Researcher: The target is a bacterial phosphotyrosine protein phosphatase I domain-containing protein.

Target sequence: MPAPSASRVVFLCTGNICRSPLAEALARQKLGATGLSFSSAGLEAPAGHPASRSSVEYALAKGAELAEHASQPVTAGLLADTAWVIGMTRSHAAIFRSRWGRVYDGAIGVLGLPGVDLAGRTHTPDDTVEVDDPYGRDRDAYFACGDQIDHLLARWADTFTALSRASRDAAQGESG

Starting nanobody, numbered sequentially rather than by an antibody scheme: EVQLVESGGGLVQAGGSLRLSCVASGITFGDSLRAWYRQPPGNERDWVATIEEDQTEYADSVKGRFTVSRDNAKNTLYLQMNSLEPEDTATYYCWDFRGFIWGQGTLVTVSS

Folding the sequences together gives this model.
């Protein structure tokens, strides 16, 4: 289990350039009132790379800030205060668990399977909605990807609200 | 396996120019996203420039001085570096998004 006051949610894809940065920006916009910290990382990400131009354009059209994104790899420091790592696909979640499961105590999810903690599970449903990589496709493909992420994030609202409440209660040291 | 090999590094005086090349072997890149990074001595590797299709992006420190381009027929990514400054001294690396692979690097030294 993560630290009782853990309040970071990390969205995860491979490069931290196309999908997970957009999920971070949209989550910050939609769910910022929760007080949770939203971040993103990549399984193979170099540091410091901006988000894809089309993802930035989508975010801007939705009123979300993505122009200042800098990619980052997964690090122990990032994970230390992280309650949820959420992959864009089942493969992201599986690879993350394989590489980090021994040191990461938080929940592991897939964006298309809202609220379901995959830690300790041996199987993810075959019909789990996956956010496919828009890389190499046109602007309309990126915008469809963005709409998909936006819709899926709405279905996480109850989970993140509960997390926010639990994190605040733990940080104050009172029964809540 | 895919390999990226950088070349064109060397010693140059401040104000000078160099063109770096990154040749890919083992795949045909097409319009894939590719980037240049650099690692100054004793420091972390920093992003420099990216090309995806015909769109380019640059780190603020190199805008107006560096130009990234590619020649798909030769599977080659280029970095034209002009108005070089001592702060540009670094090992320059090519990176490919599709394969998530790095080249071995080419050293650029800019003397004052």
């Amino acid at each position: 289990m993560p630290a009782p006051s853990a309040s970071r949610v990390v969205f995860l894809c491979t490069g931290n350039i196309c999908r997970s940065p957009l999920a971070e920006a949209l989550a910050r916009q939609k769910l910022g009132a929760t007080g949770l910290s939203f971040s993103s990382a990549g399984l193979e990400a170099p540091a410091g790379h901006p988000a894809s131009r089309s993802s930035v354009e989508y975010a801007l059209a939705k009123g979300a800030e993505l122009a200042e994104h800098a990619s980052q790899p997964v690090t122990a420091g990032l994970l230390a205060d992280t309650a949820w790592v959420i992959g864009m696909t089942r493969s992201h979640a599986a690879i993350f668990r394989s590489r980090w499961g021994r040191v990461y105590d938080g929940a592991i999810g897939v964006l298309g399977l809202p609220g379901v903690d995959l830690a300790g599970r041996t199987h993810t449903p075959d019909d789990t909605v996956e956010v496919d990589d828009p890389y190499g496709r046109d602007r309309d493909a990126y915008f469809a990807c963005g709409d998909q992420i936006d819709h899926l994030l709405a279905r996480w609202a109850d989970t993140f609200t509960a997390l926010s409440r639990a994190s605040r209660d733990a940080a104050q040291g009172e029964s809540g | 396996e895919v390999q990226l090999v950088e070349s064109g590094g060397g010693l140059v005086q401040a104000g000078g120019s160099l063109r770096l090349s990154c040749v890919a072997s083992g795949i045909t890149f097409g319009d894939s996203l590719r980037a240049w990074y650099r690692q100054p001595p004793g420091n972390e590797r920093d992003w420099v420039a990216t090309i995806e299709e015909d769109q380019t992006e640059y780190a603020d420190s190199v805008k107006g001085r560096f130009t990234v381009s590619r020649d798909n027929a030769k599977n080659t990514l280029y970095l034209q570096m002009n108005s070089l400054e001592p702060e540009d001294t670094a090992t320059y690396y090519c990176w490919d998004f599709r394969g998530f692979i790095w080249g071995q690097g080419t050293l650029v030294t800019v003397s004052s």

Modeller: All structures and binding outcomes here are computed predictions, not measurements.

Researcher: The first step changes the binder's L to W at position 33, E to P at 52, T to L at 56 and F to W at 100. Originally, L33 touches target H49 and Y135, E52 touches Y135, T56's backbone hydrogen-bonds to R53, and F100 covers T14, G15 and E44. Does the modelled complex tighten or loosen?

Modeller: It loosens. No reliable pose emerges, so the contacts cannot explain why.

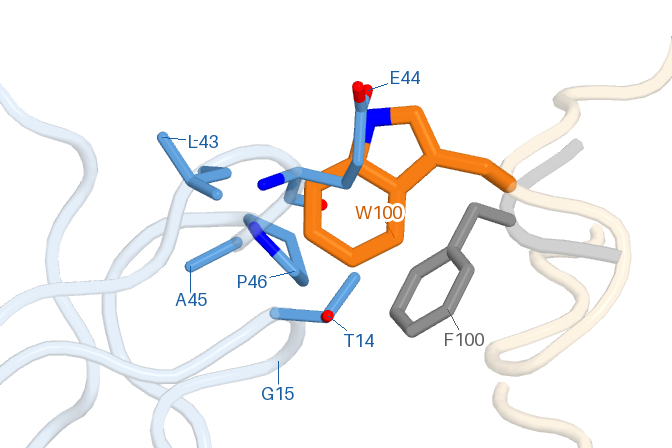
F to W at position 100, overlaid on the earlier pose near target T14, G15 and E44, with the old side chain gray, the new orange and target residues blue. Dashes in these pictures mark polar contacts in a single prediction; the text counts only contacts that most of the models share.

Researcher: Back on the starting design, take S to T at position 32, which grazes target Y135, and F to Y at 100. Briefly, the predicted effect on binding?

Modeller: Essentially none, so neither is kept. T32 still grazes Y135, and Y100 covers target T14, G15 and E44, suggesting either aromatic ring fits.

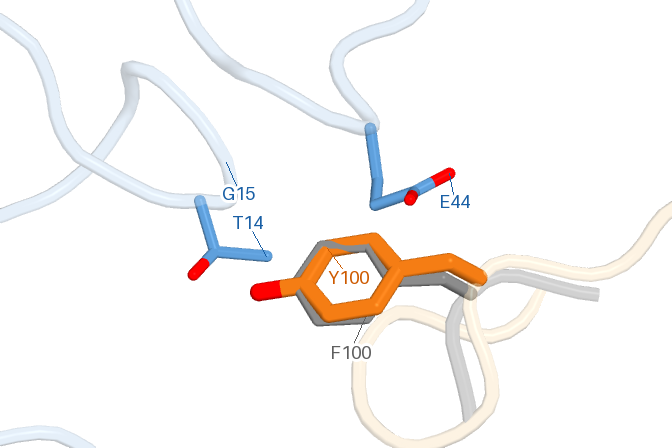
F to Y at position 100, beside target T14, G15 and E44.

Researcher: Binder Q55 hydrogen-bonds to target R53. Tell me what Q to D at position 55, with F to R at 100, does to predicted affinity.

Modeller: Lowers it. The binder's placement is uncertain, so there is no evidence that the aspartate pairs with R53.

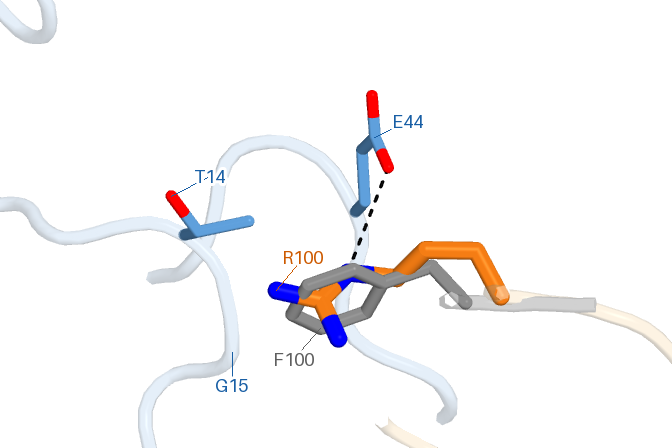
F to R at position 100, with target T14, G15 and E44.

Researcher: Binder E57 also meets target R53, through a salt bridge. Do Q to F at position 55 and E to Q at 57 improve or worsen predicted binding?

Modeller: They improve it greatly, making this the running best. F55 lies against R53 and Q57 against target P50, while the salt bridge and the hydrogen bonds from positions 55 and 56 disappear. An aromatic face against arginine may be worth more than exposed polar pairings, though either mutation could drive the gain.

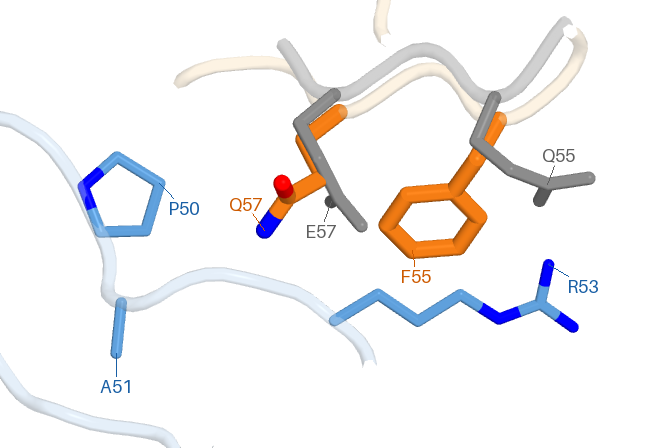
Q to F at position 55 and E to Q at 57, with target P50, A51 and R53.

Researcher: On that design, take S to D at position 32, near target Y135, and F to I at 100, over T14, G15 and E44. Is the modelled complex tighter or looser?

Modeller: Much looser. D32 leans on Y135, but I100 reaches only E44. The added charge or the lost ring could be responsible.

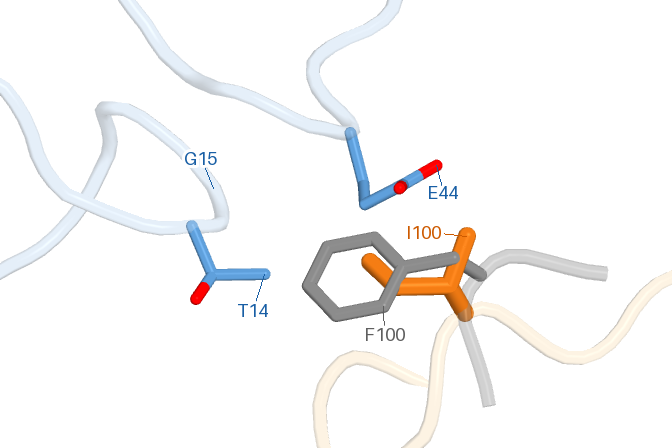
F to I at position 100, beside target T14, G15 and E44.

Researcher: Binder R98 rests against target Y135, which S32 skims. What about S to R at position 32 with R to L at 98?

Modeller: They sharply impair predicted binding. R32 still skims Y135 and L98 still rests against it, so the contacts leave this unexplained.

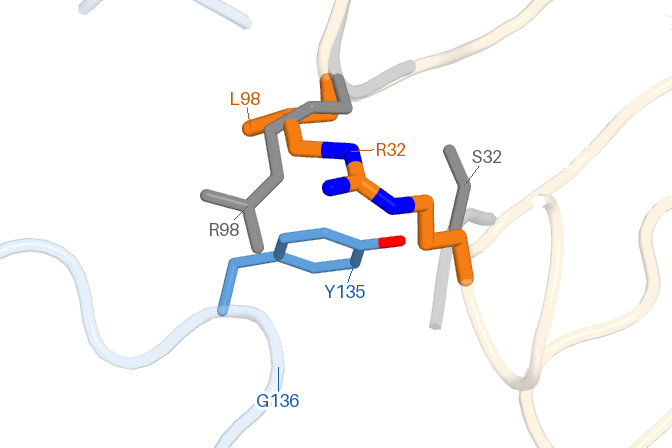
S to R at position 32 and R to L at 98, with target Y135 and G136.

Researcher: Binder R34 has no stable target contact, whereas F100 covers its patch. What do R to H at position 34 and F to L at 100 do to computed affinity?

Modeller: They lower it. H34 finds no steady partner either, and L100 keeps target E44 but loses T14 and G15. That lost packing may matter, as may an indirect effect of position 34.

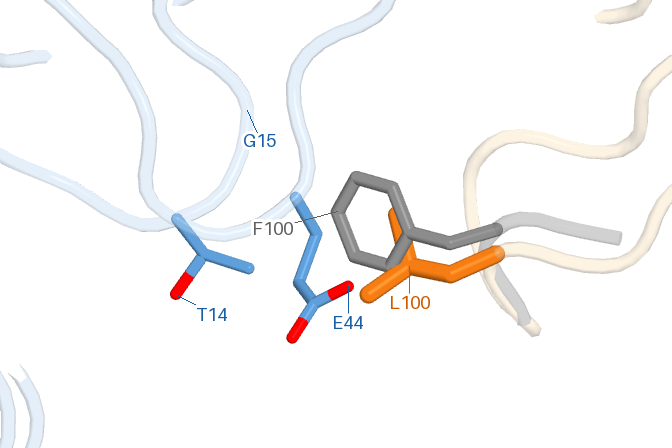
F to L at position 100, beside target T14, G15 and E44.

Researcher: Next come S to W at position 32, L to M at 33, E to D at 52 and F to E at 55. The first three border target Y135, and F55 lies against R53. Is predicted binding better or worse?

Modeller: Far worse. Yet W32 presses on Y135, M33 adds target I17, D52 hydrogen-bonds to Y135 and E55 forms a salt bridge with R53. Losing the F55 ring may outweigh these, although the mutations cannot be separated.

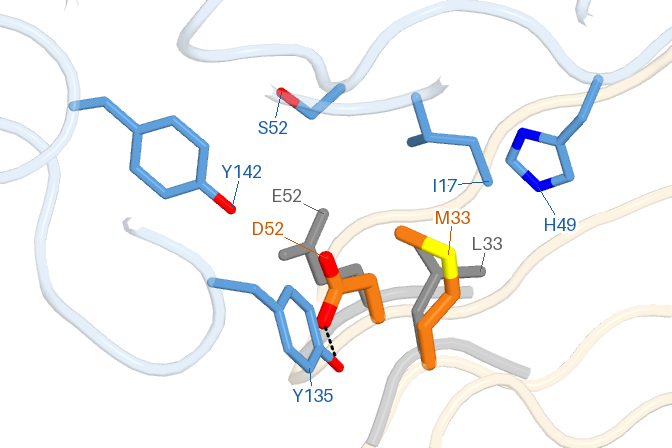
L to M at position 33 and E to D at 52, with target I17, H49, S52, Y135 and Y142.

Researcher: Consider S to G at position 32 and R to G at 98, where serine brushes target Y135 and arginine rests on it. Does the modelled complex tighten or loosen?

Modeller: It tightens, and both glycines join the running best. Each only brushes Y135. With no new contact to explain the gain, one possibility is that glycine lets these loops settle with less strain.

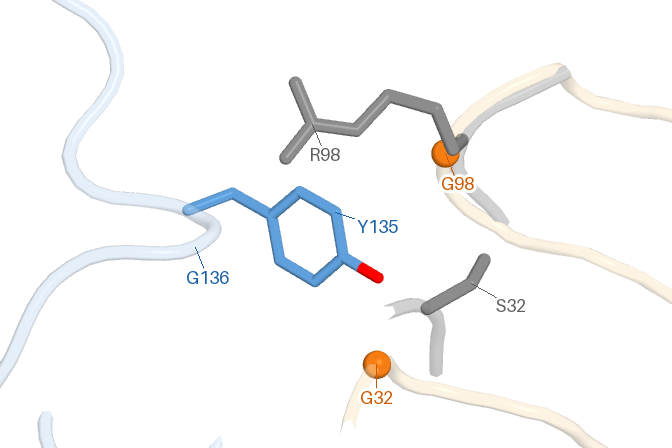
S to G at position 32 and R to G at 98, with target Y135 and G136.

Researcher: Now G to D at position 32, E to Y at 52, Q to F at 57 and F to H at 97. G32 and E52 make glancing contacts, Q57 meets target P50, and F97 sits against I17, C18 and Y135. The effect on predicted binding?

Modeller: Severely impaired, with no dependable pose. A more polar ring may suit that largely hydrophobic patch poorly, but any of these mutations could contribute.

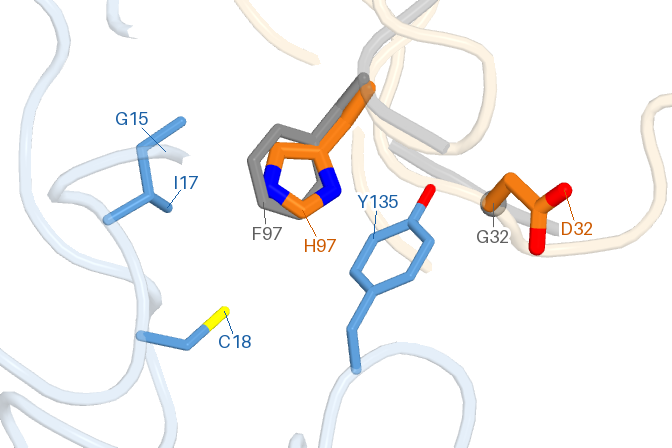
F to H at position 97 and G to D at 32, with target G15, I17, C18 and Y135.

Researcher: Take L to I at position 33, R to Q at 34, A to S at 35 and F to L at 100. L33 contacts target H49 and Y135, R34 now grazes Y135, A35 grazes H49, and F100 covers T14, G15 and E44. What happens to expected affinity?

Modeller: It rises, and all four enter the running best. I33 keeps the packing and backbone hydrogen bond with Y135, while S35 hydrogen-bonds to H49. Q34 has no steady partner and L100 touches only E44. Binder Y37 and E52 gain hydrogen bonds to the backbones of target A47 and R53, respectively, suggesting a subtle reseating. L100 appeared in a losing step too, so it may simply be tolerated here.

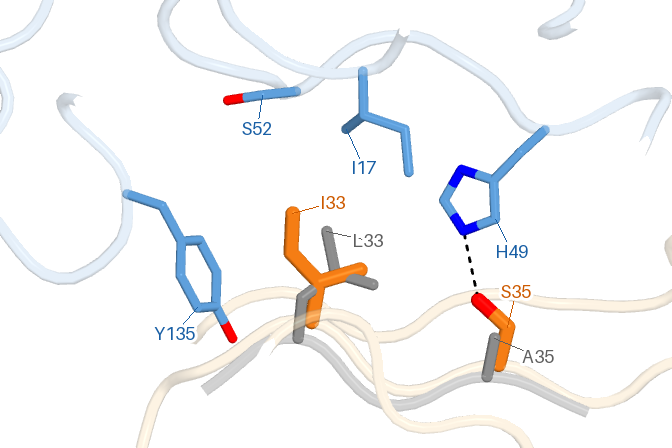
L to I at position 33 and A to S at 35, with target I17, H49, S52 and Y135.

Researcher: Binder E52 now hydrogen-bonds to target S52 and the R53 backbone, and F97 still meets I17, C18 and Y135. Do E to R at position 52 and F to Y at 97 improve or worsen modelled binding?

Modeller: They worsen it greatly, and the pose is unresolved. Arginine might be repelled by target R53, or tyrosine's hydroxyl might lack room.

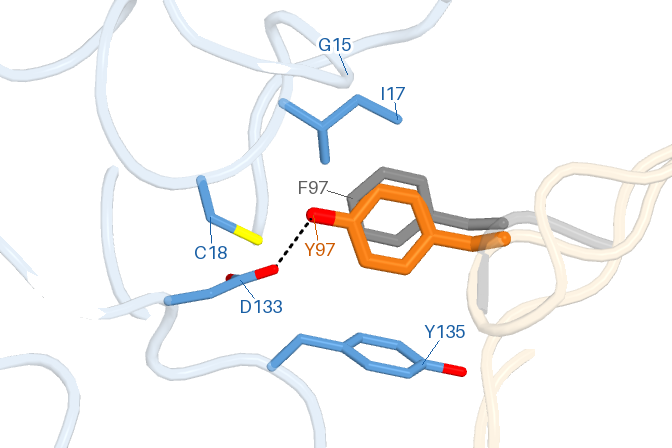
F to Y at position 97, with target I17, C18, D133 and Y135.

Researcher: With F55 against target R53 and G98 skimming Y135, do F to L at position 55 and G to Y at 98 tighten or loosen the modelled complex?

Modeller: They loosen it considerably. L55 still meets R53 and Y98 rests on Y135, but binder E52 loses its hydrogen bond to target S52. Leucine may be a poor substitute for a flat ring, or bulk at 98 may shift the binder.

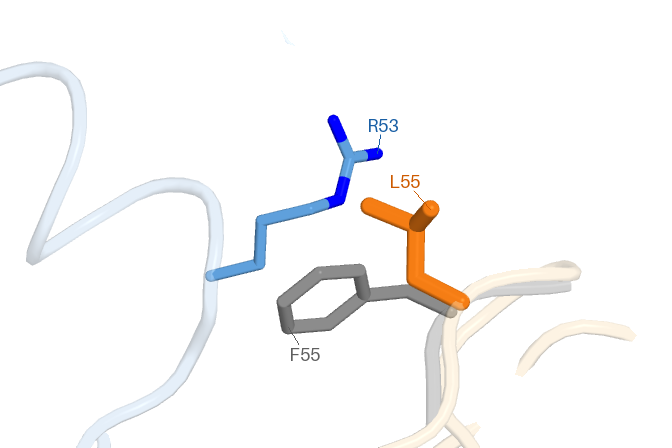
F to L at position 55, beside target R53.

Researcher: Next are I to V at position 33, S to N at 35, T to S at 50 and L to R at 100. I33 holds target Y135, S35 and T50 hydrogen-bond to H49, and L100 touches E44. Briefly, predicted binding?

Modeller: Heavily impaired. V33 and N35 preserve their contacts and R100 adds target T14, but S50 scarcely reaches H49. Binder Y37 and E52 also lose packing. A weakened hold around H49 is a plausible cause.

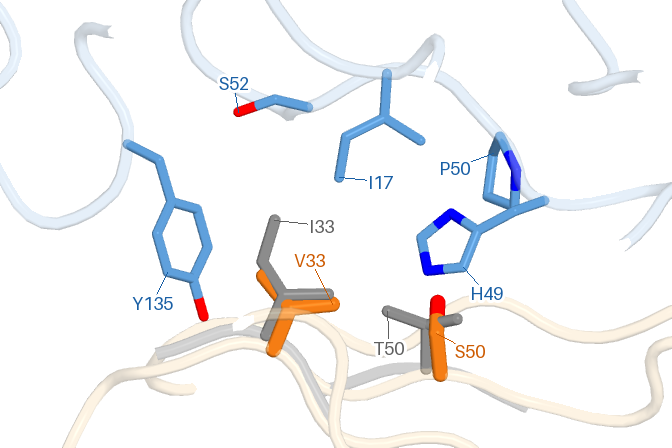
I to V at position 33 and T to S at 50, with target I17, H49, P50, S52 and Y135.

Researcher: G32 skims target Y135, S35 bonds to H49, D54 forms a salt bridge with R53, and Q57 meets P50. Tell me what G to V at position 32, S to T at 35, D to Q at 54 and Q to I at 57 do to computed affinity.

Modeller: They leave it about unchanged, so the running best stays. V32 rests on Y135, T35 keeps the H49 bond and I57 meets P50, while Q54 loses R53. Either the salt bridge is dispensable or other changes offset its loss.

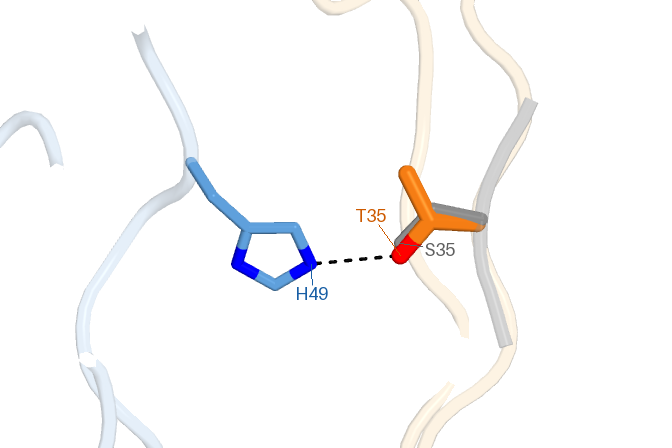
S to T at position 35, beside target H49.

Researcher: Do F to H at position 97, against target I17, C18 and Y135, and L to A at 100, against E44, improve or worsen predicted binding?

Modeller: They worsen it sharply. H97 gains a hydrogen bond to target H49 but loses C18, and A100 still touches E44. Binder Y37 loses its hold on target A47 and H49, and binder W47 on G48. The new bond apparently cannot repay the lost packing.

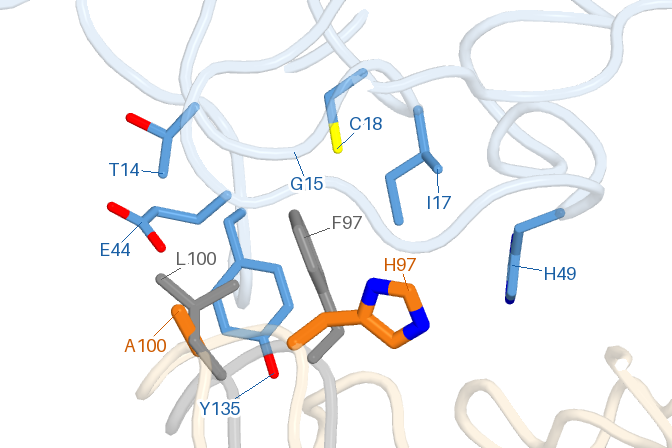
F to H at position 97 and L to A at 100, with target I17, C18, E44, H49 and Y135.

Researcher: Take S to A at position 35, which bonds to target H49, and F to L at 97, on that same I17, C18 and Y135 patch. Is the modelled complex tighter or looser?

Modeller: Neither, so the running best stands. A35 loses the H49 bond, L97 keeps I17 and Y135, and binder E52 loses its bond to target S52, while L100 gains T14. Hydrophobic character at 97 may matter more than aromaticity.

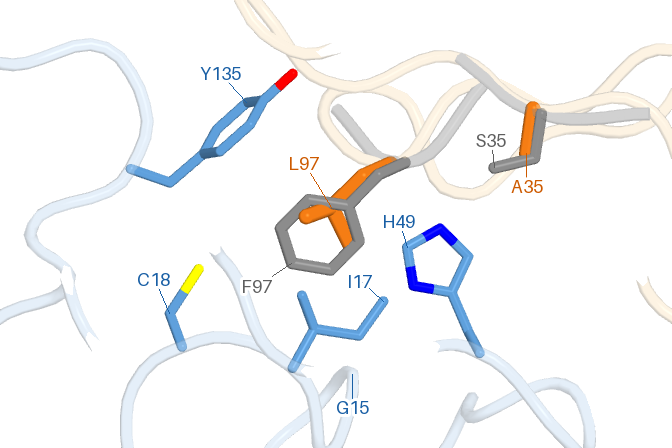
F to L at position 97 and S to A at 35, with target I17, C18, H49 and Y135.

Researcher: Which design is best overall?

Modeller: The one carrying G32, I33, Q34, S35, F55, Q57, G98 and L100, which is predicted to bind far better than the start.

Final sequence: EVQLVESGGGLVQAGGSLRLSCVASGITFGDGIQSWYRQPPGNERDWVATIEEDFTQYADSVKGRFTVSRDNAKNTLYLQMNSLEPEDTATYYCWDFGGLIWGQGTLVTVSS

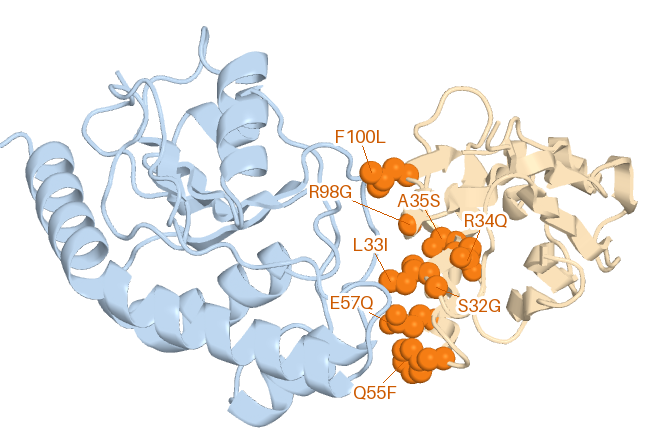
The whole final complex, with the target pale blue, the binder pale orange and side chains that differ from the start as orange spheres.

Researcher: What does this target want from a binder?

Modeller: The predictions favor hydrophobic packing against its loops, supported by hydrogen bonds. Binder Y37, W47, W95 and W102 together cover target P46, H49 and P50, though none was mutated. Position 97 appears to want phenylalanine or leucine against target I17 and Y135, and isoleucine suits 33, whose backbone bonds to Y135.

Around target H49, the favored design has threonine at 50 and serine at 35, although the serine's bond looks dispensable. Around target S52 and R53, it has glutamate at 52 and phenylalanine at 55, with neutral Q57 on nearby P50. Glycines at 32 and 98 are favored as a pair, and position 100 accepts phenylalanine, tyrosine or, in some company, leucine.

The predictions discourage histidine at 97, replacing E52 or F55, shortening T50, and leucine or tyrosine at 98. Every step combines mutations, so these preferences are inferences. An added hydrogen bond or salt bridge does not ensure better predicted binding, especially when the surrounding packing suffers.